# A nanobody against a Paenibacillus DUF3024 protein

The starting design was a 118-residue nanobody (VHH) that rested its three CDR loops and part of its framework against a DUF3024 domain-containing protein from Paenibacillus.

Target: MDDFTKKRIQKIMDNYTQNAVPEHVKSQMKVNYKIRGNHVTLIEERQAFRSEQWVEMPVAQFRLDEKAWKIYWQDSKGRWHFIDDIEPNEDFETQLKIVDEGHNGMFWG

Starting binder: QVQLVESGGGLVRPGGSLRLSCAASGSTFGIRSMGWYRQAPGKQRELVARISSRGNIDYADSVKGRFTISRDNAKNAVYLQMNSLKPEDTAVYYCNAWKGVLTVKDYWGQGTQVTVSS

However plausible, the structures and binding effects described here were all computed, not measured. Numbering runs sequentially along each chain, not by an antibody scheme.

In CDR1, R32 formed a salt bridge with target D100, hydrogen-bonded to target Y16 and the D100 backbone, and lay against target W108. In CDR2, S53 bonded to the target W108 backbone, and R54 paired with target E44. In CDR3, W98 covered target V21, P22, V25 and M29, while V101 and L102 met target Y16 and D100. The binder's D106 and framework Y37 both hydrogen-bonded to target H24.

Each step made substitutions in the parent, meaning the best design so far, and was judged against it.

## The CDR1 and CDR3 contacts

Step 1. If F29R, R32Y and W98M were made together, the binder was predicted to bind worse. F29 had only grazed the target, but tyrosine could not reproduce R32's salt bridge, and methionine lacked W98's broad ring. Either loss could have mattered, though the variant had no reliable pose and the effects could not be separated.

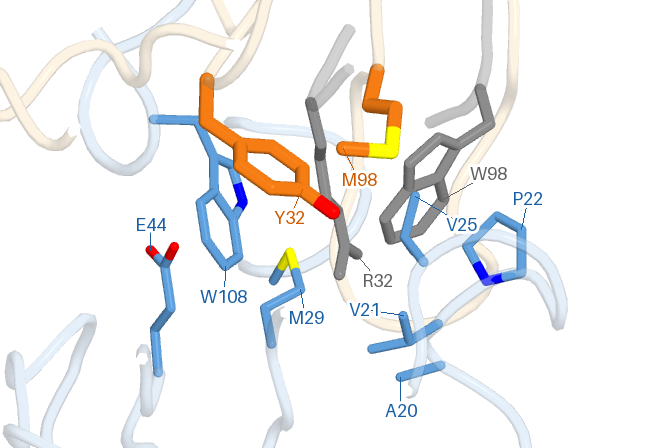
Binder substitutions R32Y and W98M near target V21, P22, V25, M29 and W108, with old side chains gray, new ones orange and target residues blue. Dashes in these pictures mark polar contacts in a single prediction; only those that persist from model to model count as bonds in the text.

Step 2. The computed effect of D106S was reduced target engagement. Aspartate had hydrogen-bonded to target H24, and the shorter, uncharged serine may have been a poorer partner, although its placement was uncertain.

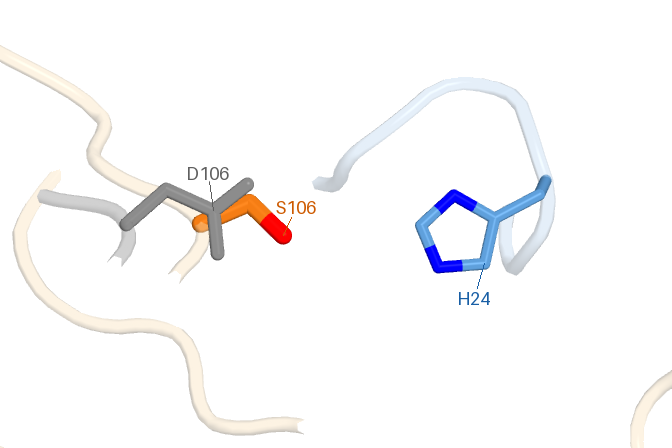
Binder substitution D106S beside target H24.

Step 3. F29A, R50S and L102Q together were expected to leave affinity about intact. F29 and R50 had been peripheral, whereas L102 had nestled against target Y16, L96, K97 and D100. Without a dependable pose, the contacts could not explain this tolerance. The starting design remained the parent.

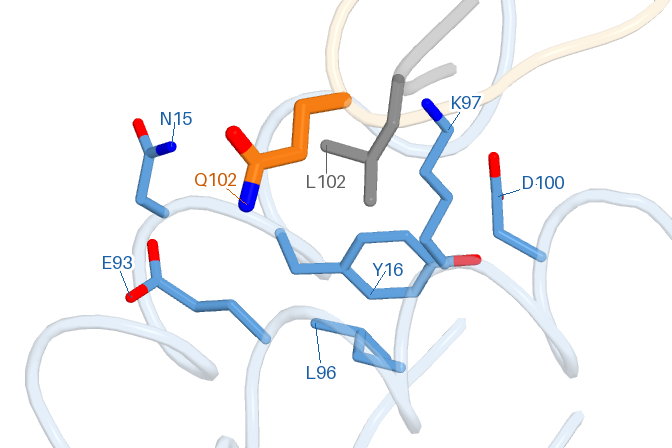
Binder substitution L102Q among target Y16, L96, K97 and D100.

Step 4. After G100T, the modelled binder held the target more tightly than the parent did. Glycine had hardly reached target D100; threonine leaned on it and hydrogen-bonded to the target A20 backbone. The pose shifted: binder V101 lost contacts, V104 gained a backbone-to-backbone bond with target N19 and contact with target V21, and S52 bonded to the target G109 backbone. The small polar side chain plausibly helped reseat CDR3. G100T was carried forward.

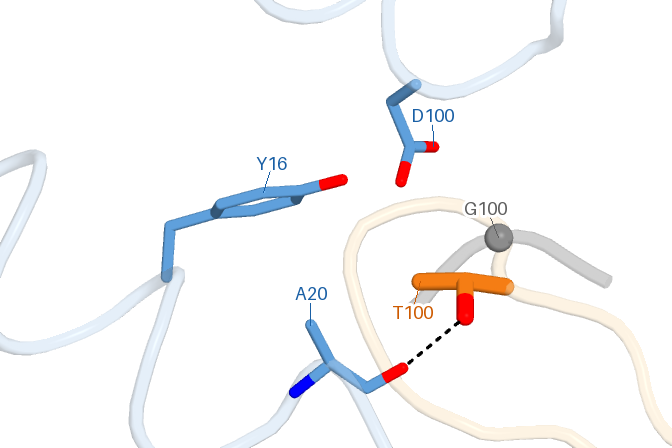
Binder substitution G100T near target Y16, A20 and D100.

Step 5. Under S33A, predicted affinity went up. Neither residue touched the target steadily, so the effect was presumably indirect. Binder Y37 regained a bond to the target H24 backbone and R54 its salt bridge with target E44, while S52 let go of target G109 and R54 of target M106 and F107. S33A was kept.

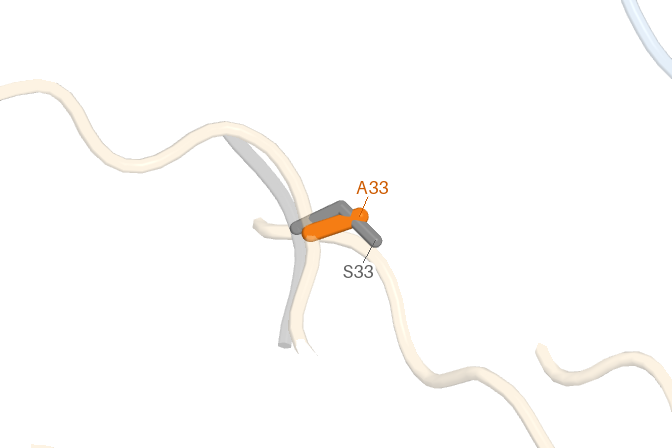
Binder substitution S33A, with no target residue near enough to be drawn.

## CDR2 and the neighbouring loops

Step 6. R50I, N56F and T103V, by prediction, left the binder binding far more tightly. Isoleucine kept position 50 against target V25 but gave up a hydrogen bond to target Q28. Where N56 had met only target R46, phenylalanine also covered target Q28 and M29, probably burying more nonpolar surface. Position 103 stayed marginal, and framework L47 came against target Q28. This step alone could not apportion credit, and all three substitutions entered the parent.

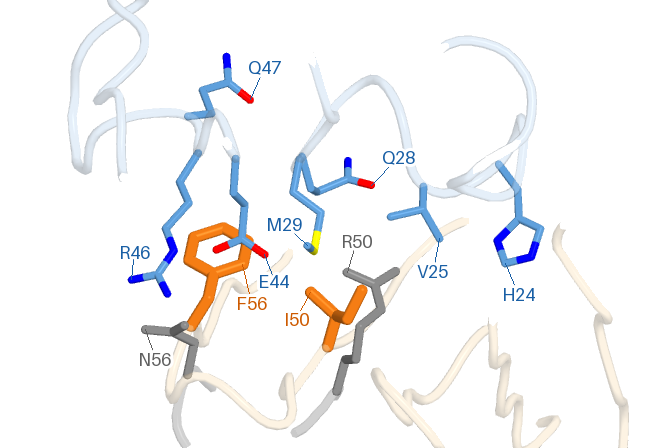
Binder substitutions N56F and R50I near target V25, Q28, M29 and R46.

Step 7. If T100P was made, the binder was predicted to bind far worse. Proline still touched target A20 but lost the hydrogen bond to its backbone, and binder R54 lost bonds to target R46 and F107. The missing hydroxyl, or proline's constraint on the loop, could have been responsible.

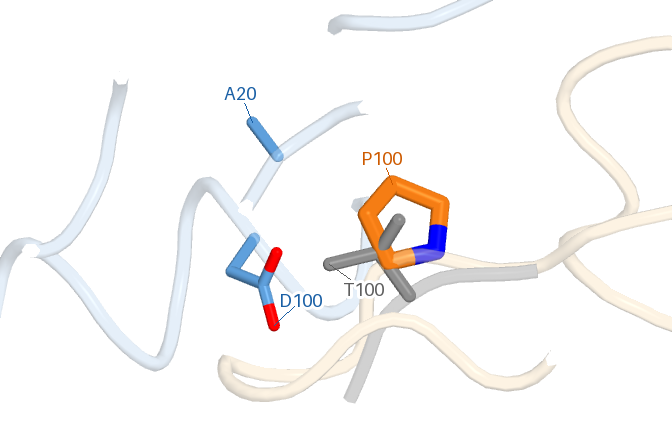
Binder substitution T100P beside target A20 and D100.

Step 8. With G30N, computed target engagement was comparable to the parent's. Glycine had made no lasting contact and asparagine merely brushed target E101, consistent with a position at the rim. The substitution was not kept.

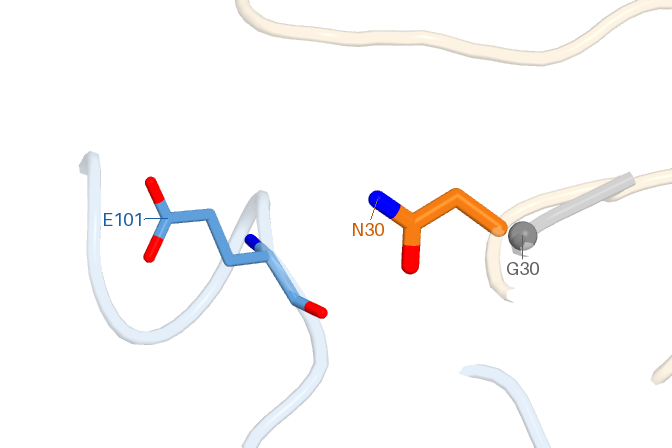
Binder substitution G30N beside target E101.

## The aromatic contacts around target M29

Step 9. W98Y, V104A and D106E together were expected to leave affinity roughly unchanged. Tyrosine covered target V21, P22 and V25, though no longer M29. Alanine preserved the bond to target N19, which ran between backbones, and glutamate still hydrogen-bonded to target H24. Each replacement seemed to retain the essential chemistry, and the parent stayed as it was.

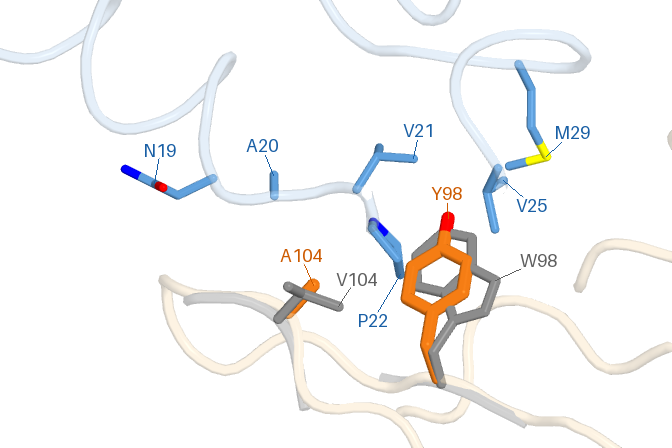
Binder substitutions W98Y and V104A near target N19, V21, P22, V25 and M29.

Step 10. After F56N, the modelled binder held the target far more loosely than the parent did. Asparagine hydrogen-bonded to target E44 and R46 but left target Q28 and M29 uncovered, and binder R54 lost its backbone bond to target R46. This reversal isolated F56 as important within step 6's trio. New hydrogen bonds, which must compete with water, apparently could not replace the ring's packing.

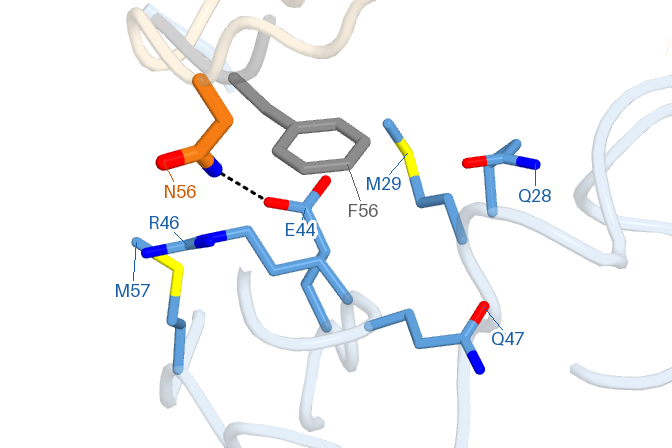
Binder substitution F56N among target Q28, M29, E44, R46 and M57.

Step 11. Under S53V, W98V and V101Y, predicted affinity went down sharply. No trustworthy pose emerged. Valine lacked S53's hydroxyl and was much smaller than either ring accepted at position 98, while tyrosine added bulk where V101 had skimmed target D100. Any of these might have contributed.

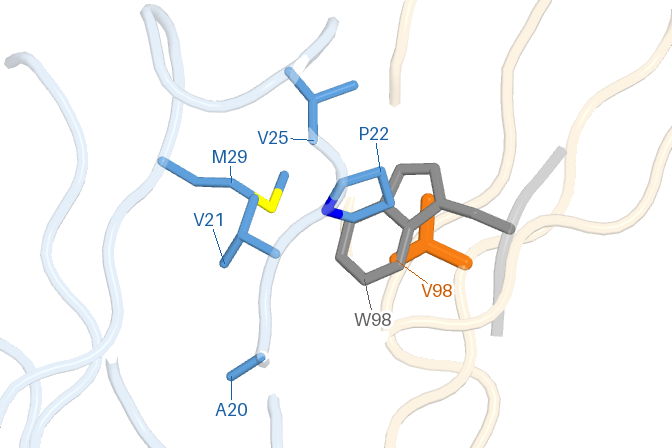
Binder substitution W98V near target V21, P22, V25 and M29.

## The charged contacts

Step 12. R32S, by prediction, left the binder binding far less tightly. Arginine had paired with target D100 while lying along target W108. Serine could not be placed with confidence, but had neither the charge nor the length for that double role.

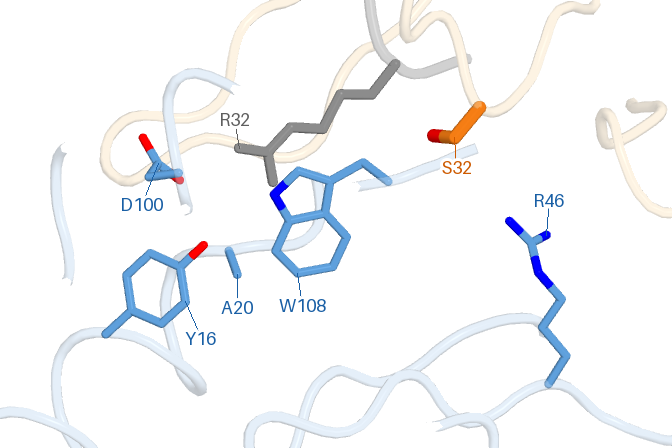
Binder substitution R32S near target Y16, D100 and W108.

Step 13. If R32F was made instead, the binder was predicted to bind far worse than the parent. The pose was again unresolved. A phenyl ring could in principle lie against target W108 but could not pair with target D100, suggesting that bulk alone was insufficient.

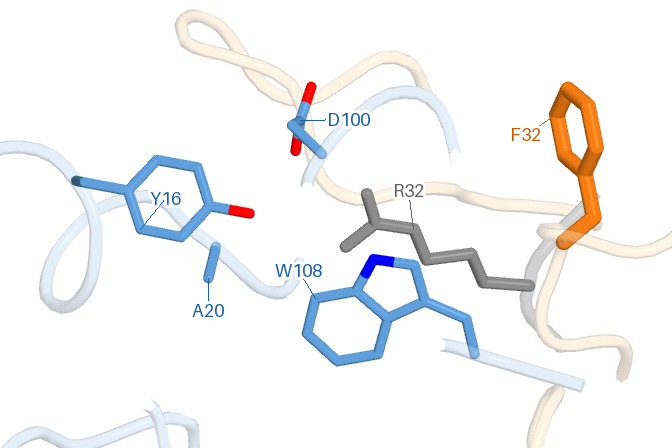
Binder substitution R32F near target Y16, A20, D100 and W108.

Step 14. The computed effect of R54I was greatly reduced engagement. Despite sitting near the like-charged target R46, arginine had formed a salt bridge with target E44, bonded to the backbones of target P58 and F107, and rested on target V59 and W108. Isoleucine only touched target E44 and M57, and CDR3 lost contacts too. The polar network probably helped position the whole binder.

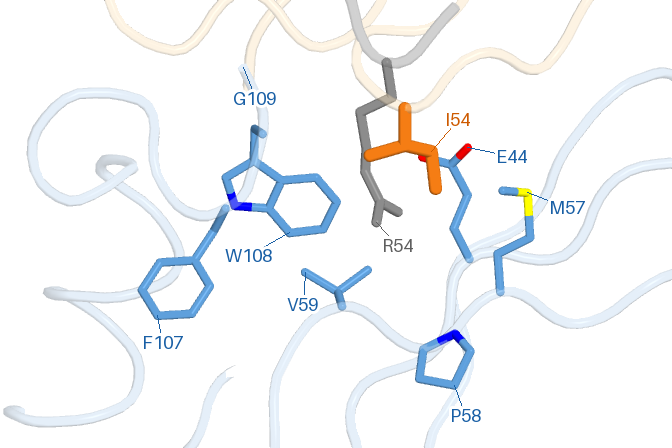
Binder substitution R54I among target E44, M57, P58, F107 and W108.

Step 15. R32H was expected to lower affinity greatly. It gave no reliable pose. Histidine can hydrogen-bond but is shorter than arginine and mostly neutral, so this result, like the others at position 32, pointed to a need for a positive charge reaching target D100.

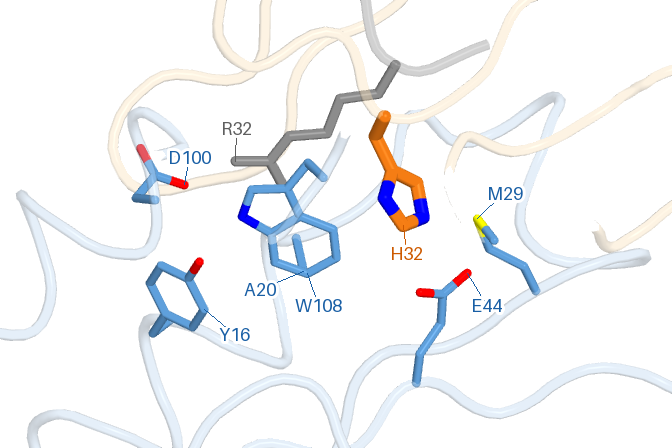
Binder substitution R32H near target Y16, E44, D100 and W108.

Step 16. After D58N, V101W and D106F, the modelled binder held the target far more loosely than the parent did. D58 and V101 had made only glancing contact, whereas D106 had touched target P22 and bonded to target H24. Losing that carboxylate would fit steps 2 and 9, but with combined substitutions and no settled pose, the cause remained open.

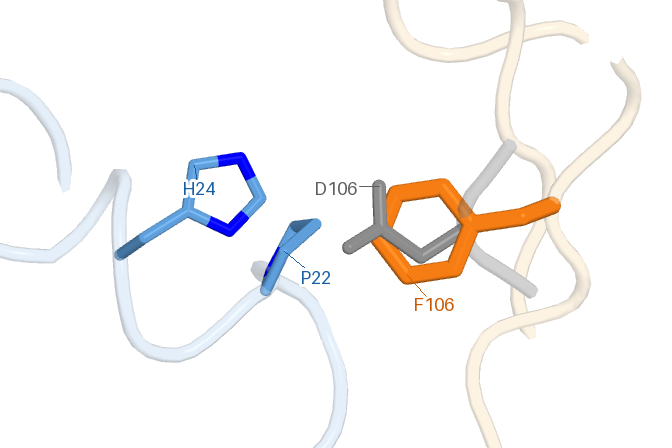
Binder substitution D106F beside target P22 and H24.

## The whole interface

The best design came from step 6 and carried S33A, R50I, N56F, G100T and T103V. It was predicted to bind far better than the starting design.

Final binder: QVQLVESGGGLVRPGGSLRLSCAASGSTFGIRAMGWYRQAPGKQRELVAIISSRGFIDYADSVKGRFTISRDNAKNAVYLQMNSLKPEDTAVYYCNAWKTVLVVKDYWGQGTQVTVSS

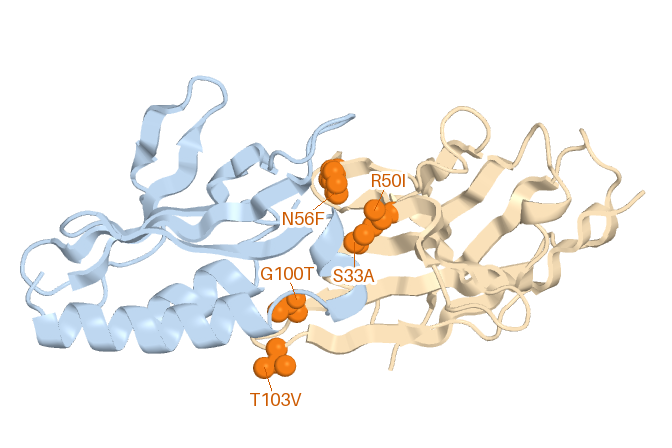
The final complex, with the target pale blue, the binder pale orange and side chains that differ from the start as orange spheres.

The predictions favored arginines at binder positions 32 and 54, facing target D100 and E44; phenylalanine at 56, across target Q28, M29 and R46; and threonine at 100, bonding to the target A20 backbone. Alanine was preferred to serine at 33, despite making no steady contact. Less directly, they supported an aromatic ring at 98, over target V21, P22 and V25, and an acidic side chain at 106 for target H24.

They allowed some variation at binder positions 30 and 104, and left the separate value of I50 and V103 unsettled. They argued against replacing either arginine with an uncharged residue, and against asparagine at 56, proline at 100 or serine at 106. Large aromatics at 101 appeared only in combinations predicted to bind far worse, so they warranted caution.